Side-chain edits to a minibinder for a Gemmatimonadota PAS domain protein

Target, a PAS domain-containing protein from unclassified Gemmatimonadota: MAAEIVASLADAVVVTGTDRRVLTANRAAAELFGRPLDDLPGTAIDDVVASSEREHVAERERRAFQGEEQHYETKVVRANGEERVVAVSTTPLVLEGELLGAVATLRDITPQPVRVGVRCDRDARRERPLHHLQPRRRDHLGVPPRGAGGPVVRADAPR

Starting binder, 64 residues: SEEERKRKRKIYNKFYNLYRAIREKAGLSEVNREALRQFFREKMKKRGFSDEDVDEMFREVEEQ

The predicted pose of the binder on its target:
């Protein structure tokens, strides 16, 4: 019960080499990506980044590899094709003037829909007073903001 | 030389601190911990550290 929320508070941690492949990762990262934990070392970063976000993430990583910490939001794609929205904090790993890679912490911030049709009767009714403002604003977002916003498709990804 | 030993000690301490920091932030599985060890071993050996030096560093961090 409560474990669903509390357990999800553990941040996913991914260490990436300069070849943009995972060097090591924790269990929360495996759960986030929907992949076996022990398969994560060696995984290419682009394989876990939503295709529309690959140029954006590559630019952020390029800046991290120049020594800048990065804080941004993006989308990852799970092995089954689901997309999750994550807040990313990236810290470069530099030692003796050599860039070794970067450490990324990812927090899943995907908006949670109302629980599918099984727990519907209690929680849905409790939201009315809180959403008297504008519950329909998600409808613009419900039209995939990716398609509407298109800024990600224009990201300057280094290649 | 004395200067070379001081430089090497400084580099060792940087590896130690970096390895510890990563281990503390990530609750890693044993497979992922071993991948991290292999990475640090490779980088340290390229800088003249023996396997004994590397193993001692792992022990010191892991036994804290």
């Amino acid at each position: 019960m409560a474990a669903e929320i509390v357990a999800s508070l553990a941040d996913a941690v991914v260490v990436t080499g300069t070849d943009r492949r995972v060097l090591t990762a924790n269990r929360a990262a495996a759960e986030l990506f929907g992949r076996p934990l022990d398969d994560l070392p060696g995984t290419a970063i682009d394989d876990v980044v939503a295709s529309s976000e690959r140029e954006h993430v590559a630019e952020r990583e390029r800046r991290a590899f120049q020594g800048e910490e990065q804080h941004y939001e993006t989308k990852v794609v799970r092995a089954n094709g689901e997309e999750r929205v994550v807040a990313v904090s990236t810290t470069p790993l530099v030692l003796e003037g050599e860039l070794l890679g970067a450490v990324a912490t990812l927090r899943d911030i995907t908006p949670q829909p109302v629980r599918v049709g099984v727990r519907c009767d209690r929680d849905a009714r409790r939201e009315r007073p809180l959403h008297h403002l504008q519950p329909r604003r998600r409808d613009h977002l419900g039209v995939p903001p990716r398609g509407a916003g298109g800024p990600v498709v224009r990201a300057d990804a280094p290649r | 030389s004395e200067e070379e030993r001081k430089r090497k000690r400084k580099i060792y301490n940087k590896f130690y601190n970096l390895y510890r920091a990563i281990r503390e932030k990530a609750g890693l599985s044993e497979v992922n911990r071993e991948a991290l060890r292999q990475f640090f071993r490779e980088k340290m050996k390229k800088r003249g550290f023996s396997d004994e030096d590397v193993d001692e560093m792992f022990r010191e961090v892991e036994e804290q």

The target site comprised largely hydrophobic strands, including Leu23, Thr24, Leu93, Leu95 and Leu100, bordered by acidic Asp38, Glu96 and Glu98. The binder faced it with helix 1, helix 2 and their connecting loop. All structures and binding effects were computed, and none was tested experimentally. Each step edited the reference, the best binder so far, and was compared with it.

Step 1. With Ile11 to Glu, Ala26 to Arg, Ser29 to Phe and Arg47 to Asn installed, the binder was predicted to be inferior. It could not be placed reliably. Ile11 had touched target Glu96, Ser29 had hydrogen-bonded to Asp38, and Arg47 had paired with Glu98. Lost polar pairings or added bulk may have contributed.

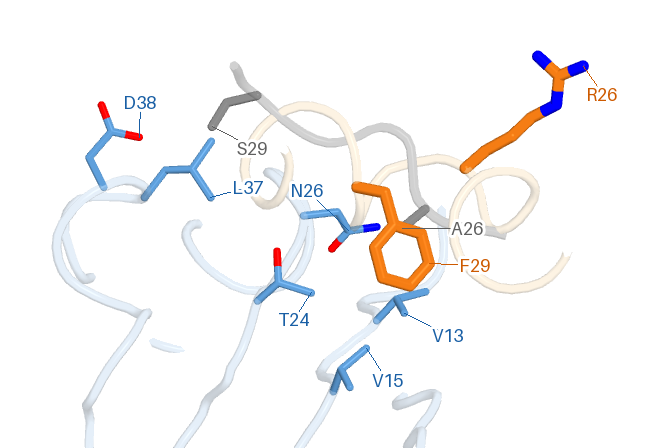
Ser29 to Phe and Ala26 to Arg, overlaid on the earlier pose near target Asn26, Leu37 and Asp38, with old side chains gray, new ones orange and target residues blue. Throughout, dashed lines are the polar contacts of just the one model drawn; some don't hold up in repeat predictions, and the text doesn't count them.

Step 2. In the presence of Leu18 to Val and Ala26 to Phe, both in helix 1, predicted binding appeared diminished. The pose was uncertain. Valine may have fallen short of target Leu93, which leucine had reached, or phenylalanine may have crowded Val13 and Asn26.

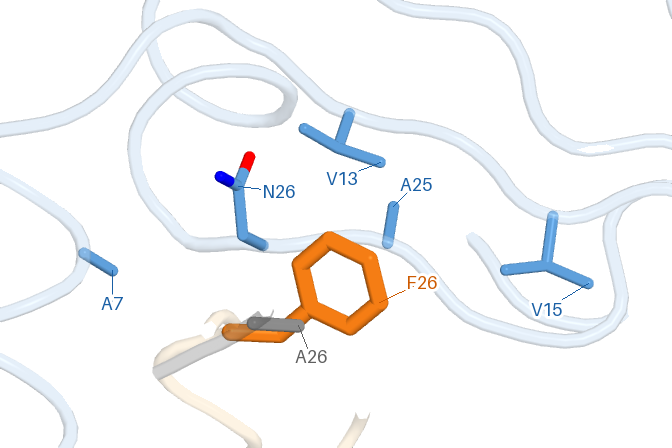
Ala26 to Phe beside target Val13, Val15 and Asn26.

Step 3. Given Asn32 to Met in helix 2 and Asp53 to Arg in helix 3, the model expected diminished binding. No dependable pose emerged. Asn32 had hydrogen-bonded to target Thr24 and the backbone of Ala25 and Leu37, which a methionine side chain could hardly reproduce. Asp53 had no stable contact.

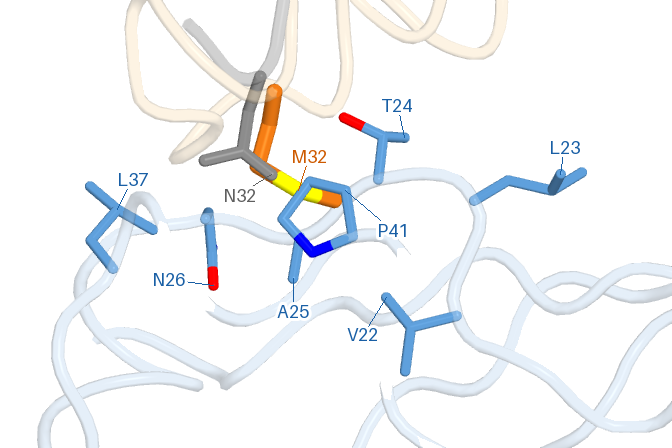
Asn32 to Met, overlaid on the earlier pose near target Thr24, Ala25 and Leu37.

Step 4. After Lys43 to Arg and Arg47 to Tyr in helix 2, predicted affinity was about the same. Arg43 preserved the salt bridge to target Glu98 and contact with Leu100. Tyr47 replaced its predecessor's Glu98 salt bridge with a hydrogen bond, and binder Lys46 gained a bridge there as the pose shifted, perhaps compensating. Neither edit was kept.

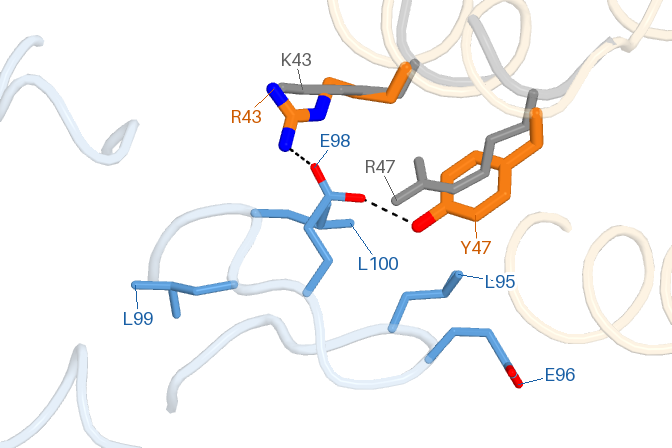
Lys43 to Arg and Arg47 to Tyr near target Glu98 and Leu100.

Step 5. Introducing Ile22 to Phe in helix 1 and Val31 to Ile in helix 2 gave looser predicted binding. Placement was unreliable. Ile22 had grazed target Val15, Leu93 and Val103, and Val31 had rested against Asp38. Either larger side chain may have lacked room.

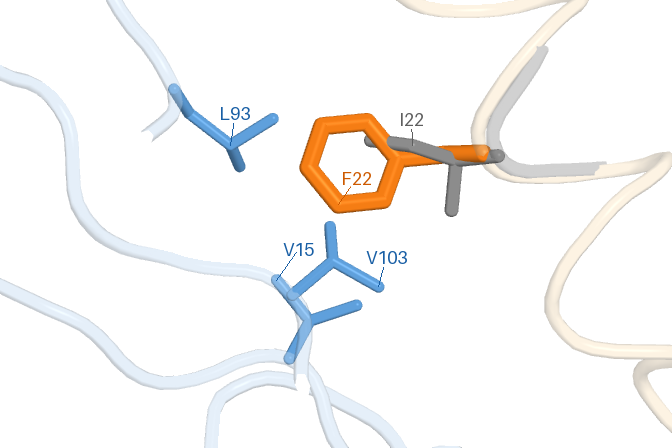
Ile22 to Phe, overlaid on the earlier pose near target Val15, Leu93 and Val103.

Step 6. Upon editing loop residue Ser29 to Leu, the complex was predicted to form about as readily, although its pose was doubtful. Leucine could not make serine's hydrogen bond to target Asp38 but might have suited neighboring Leu37. The edit was not kept.

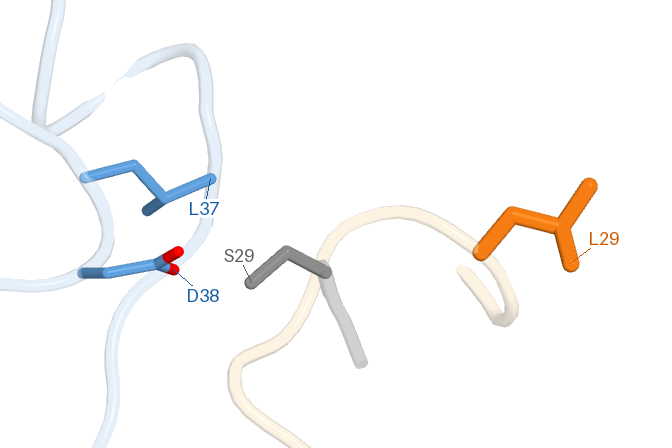
Ser29 to Leu, overlaid on the earlier pose beside target Leu37 and Asp38.

Step 7. With Lys14 to Tyr in helix 1 and Phe39 to Gln in helix 2, the binder was predicted to be inferior. Its position was unresolved. Tyrosine could not retain the salt bridge to target Glu96, and polar glutamine probably replaced the ring poorly against Leu23 and Leu100.

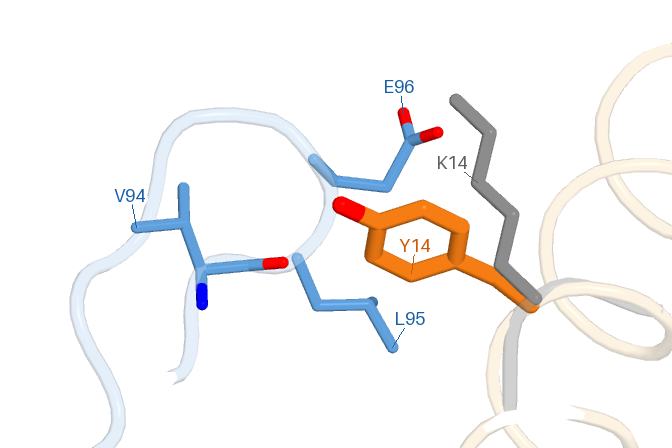
Lys14 to Tyr, overlaid on the earlier pose near target Leu95 and Glu96.

Step 8. In the presence of Asn32 to Ile alone, modeled binding appeared diminished. The pose was again uncertain. As in step 3, the amide was removed, suggesting that this reference relied on its hydrogen bonds around target Thr24.

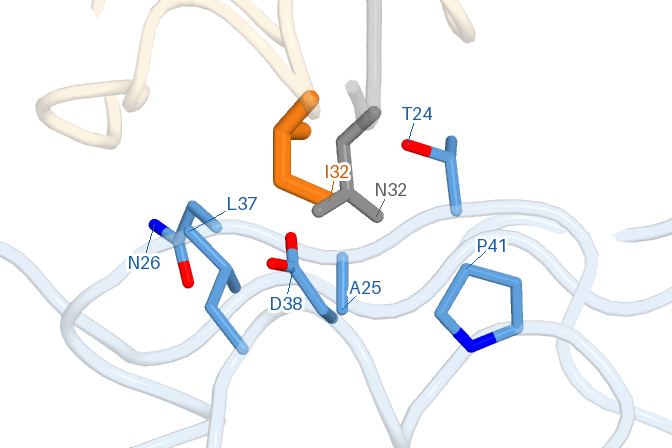
Asn32 to Ile among target Thr24, Ala25, Leu37 and Pro41.

Step 9. Given Phe15 to Met in helix 1 and Phe39 to Leu, the model expected diminished binding. It found no trustworthy placement. The rings had contacted target Leu95 and the Leu23/Leu100 pair, respectively, and smaller side chains may have covered these leucines less well.

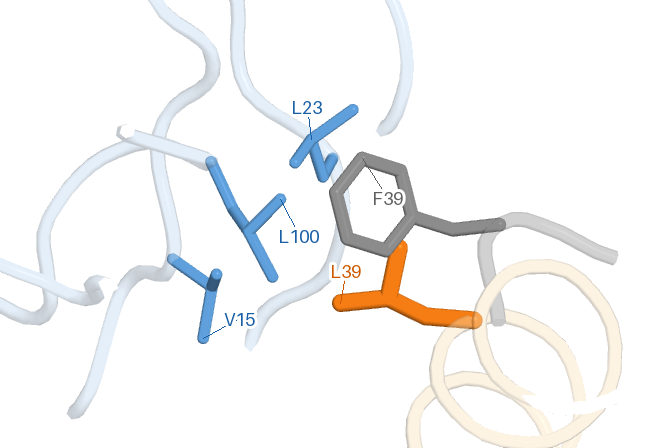
Phe39 to Leu near target Val15, Leu23 and Leu100.

Step 10. After Leu18 to Gln and Phe40 to Trp in helix 2, predicted affinity was higher. In a shifted pose, Gln18 retained target Leu93 and added Leu95, while binder Lys14 left Leu95. Phe40 had made no stable contact, but the larger tryptophan reached both leucines, plausibly extending hydrophobic burial. Both edits entered the reference, their contributions unseparated.

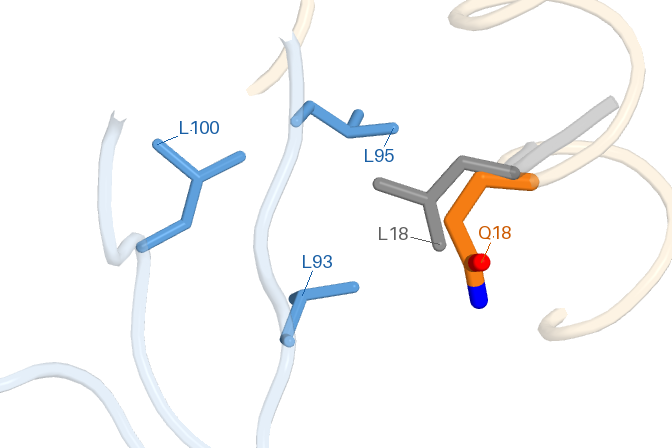
Leu18 to Gln near target Leu93, Leu95 and Leu100.

Step 11. Introducing Lys14 to Glu alone gave far tighter predicted binding. The salt bridge to target Glu96 disappeared, but glutamate hydrogen-bonded to that residue's backbone and lay against Leu95. The pose shifted: binder Gln18 bonded to the Val94 backbone, Ile11 reached Leu95 and Ile22 reached Val15, while Phe15 and Gln18 left Leu95. This closer backbone fit apparently outweighed the lost charge pair. The edit was kept.

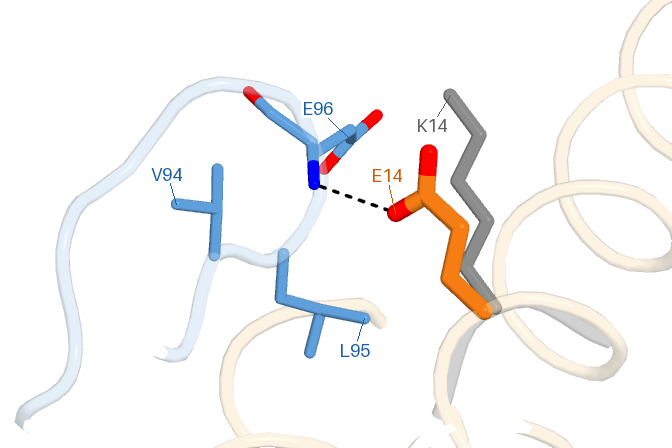
Lys14 to Glu near target Val94, Leu95 and Glu96, with the old binder overlaid on the new pose.

Step 12. Upon editing Ala35 to Arg in helix 2, the complex was predicted to form about as readily. Alanine had only brushed target Leu23 and Pro41, whereas arginine leaned against Pro41. The pose shifted, and binder Leu28 replaced Ala26 against target Asn26, apparently an even exchange. The reference stood.

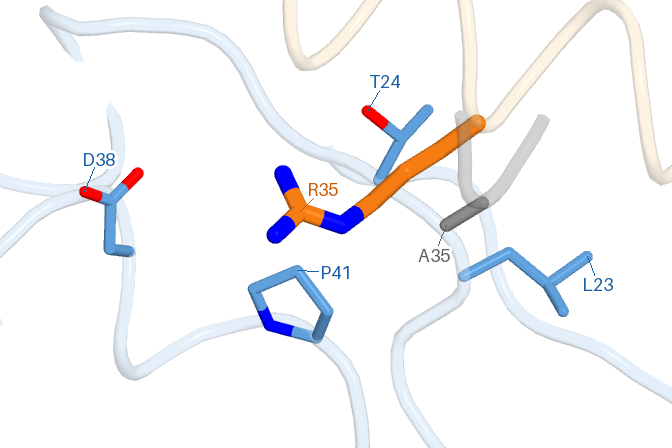
Ala35 to Arg near target Leu23 and Pro41.

Step 13. With Ser29 to Glu, Ala35 to Arg, Glu42 to Lys and Lys43 to His installed, the binder was predicted to be superior. Ser29 had by then only skimmed target Asn26 and Arg27, whereas Glu29 formed a salt bridge with Arg27. Arg35 met Pro41, His43 retained Leu100, and position 42 stayed off the interface. As the pose shifted, binder Leu28 gained target Ala25 and Asn26, and Phe39 gained Leu93. The new charge pair was a plausible but unisolated cause. All four edits were kept.

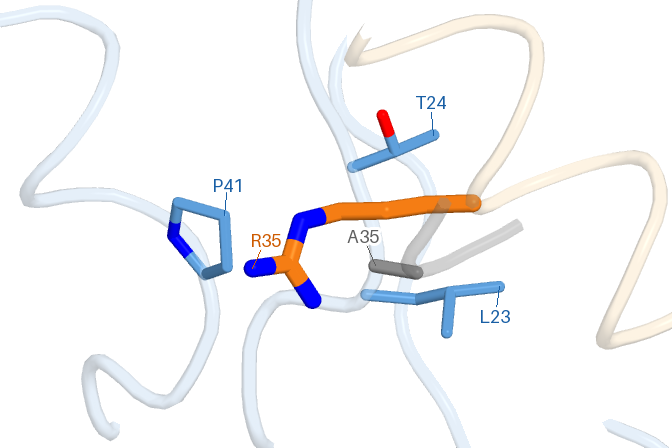
Ala35 to Arg beside target Leu23, Thr24 and Pro41.

Step 14. In the presence of Tyr12 to Glu, Asn32 to Met, Arg33 to Leu and Asp53 to Arg, predicted binding appeared enhanced. Only position 32 contacted the target. Methionine retained the backbone hydrogen bond to Thr24 and contact with Leu37, and added Pro41. Asn32 had already lost its side-chain hydrogen bonds, which may explain the contrast with step 3. The contacts did not reveal what the other edits contributed. All four were carried forward.

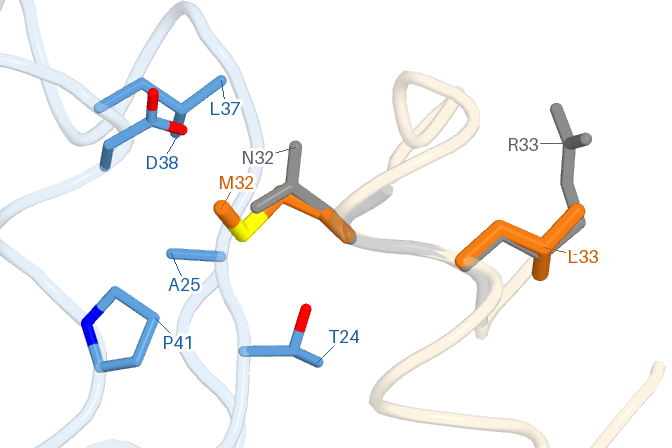
Asn32 to Met and Arg33 to Leu near target Thr24, Leu37 and Pro41.

Step 15. Given Glu14 to Arg, Ala26 to Val, Leu28 to Ala and Glu29 to Lys, the model expected greatly diminished binding. Arg14 bonded to the backbone of target Val94 instead of Glu96. Val26 touched Thr24 but lost Val13 and the backbone bond to Asn26, and Ala28 no longer reached Ala25 or Asn26. Lys29 paired with Asp38 instead of Arg27. The new contacts apparently could not offset these losses.

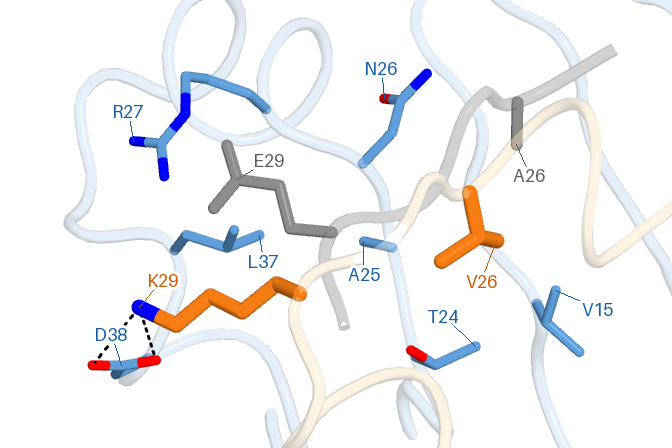
Ala26 to Val and Glu29 to Lys near target Thr24, Asn26, Arg27 and Asp38.

Step 16. After Arg35 to Lys, Leu36 to Val, Phe39 to Ile and Lys42 to Gln, all in helix 2, predicted affinity was much lower. Lys35 touched target Thr24, losing Pro41 and a hydrogen bond to the Leu23 backbone. Val36 moved from Thr24 to Val15 and Leu93, Ile39 met the same leucines as the ring had, and Gln42 made no stable contact. The smaller side chains may have caused the accompanying pose shift, which cost binder Ala26 its contacts.

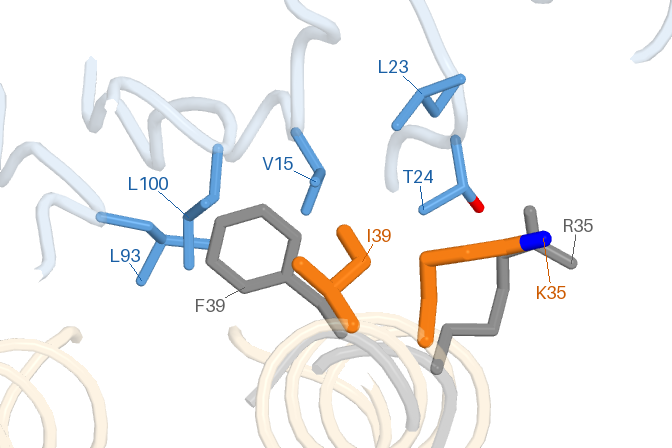
Phe39 to Ile and Arg35 to Lys near target Leu23, Thr24 and Leu100, with the old binder overlaid on the new pose.

Step 17. Introducing Arg7 to Ala, Glu14 to Gly and Lys25 to Ser in helix 1, with Lys46 to Arg in helix 2, gave far looser predicted binding. Binder Arg7 and Arg47 had both formed salt bridges to target Glu96, and these were lost. Gly14 lost the backbone bond, scarcely reached Leu95 and may have destabilized its helix. Position 25 remained marginal, and a new bridge from Arg46 to target Glu98 was evidently insufficient.

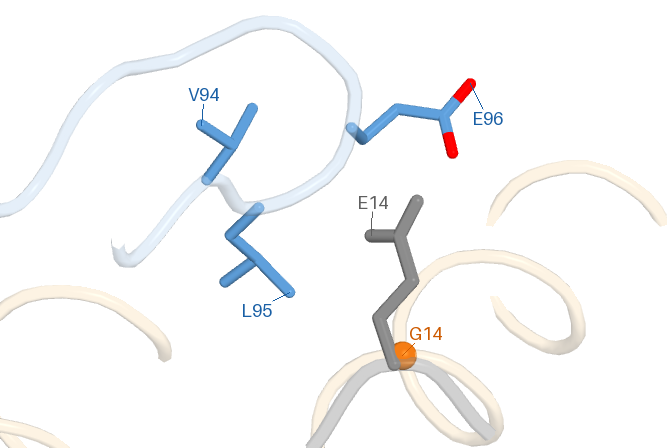
Glu14 to Gly near target Val94, Leu95 and Glu96.

The best design came from step 14, combining the edits of steps 10, 11, 13 and 14. It had a confidently modeled interface and was predicted to bind far better than the start.

Final binder: SEEERKRKRKIENEFYNQYRAIREKAGLEEVMLERLRQFWRKHMKKRGFSDERVDEMFREVEEQ

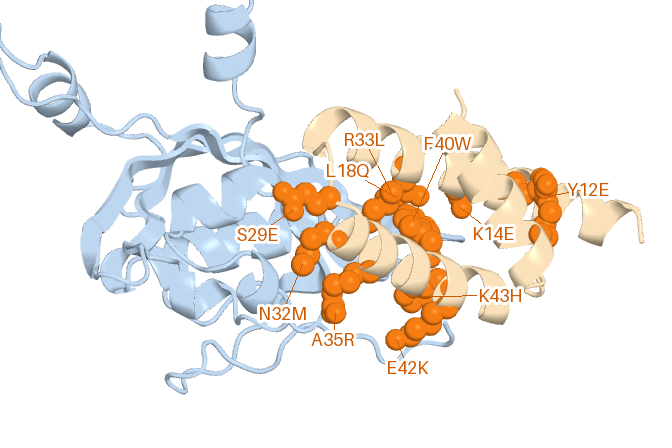
The final complex, with the target pale blue, the binder pale orange and side chains that differ from the start as orange spheres.

The predictions favored covering the target's hydrophobic strands with binder Ile11, Ile22, Leu36 and the large aromatics Phe39 and Trp40, with His43 against Leu100. They also favored polar side chains that reached the target backbone: Glu14 at Glu96, the only gain traced to a single edit, Gln18 at Val94 and Arg35 at Leu23. At the edges, binder Arg7 and Arg47 met the target's acidic Glu96/Glu98 region, and Glu29 met Arg27. Around target Asn26, the preferred arrangement was a small residue at binder position 26 and leucine at 28. Position 32 suited asparagine while its side-chain hydrogen bonds held, and accepted methionine afterward. Changes to avoid, on evidence from combined edits, were enlarging Ala26, shrinking Leu28 or Phe39, and replacing Glu14.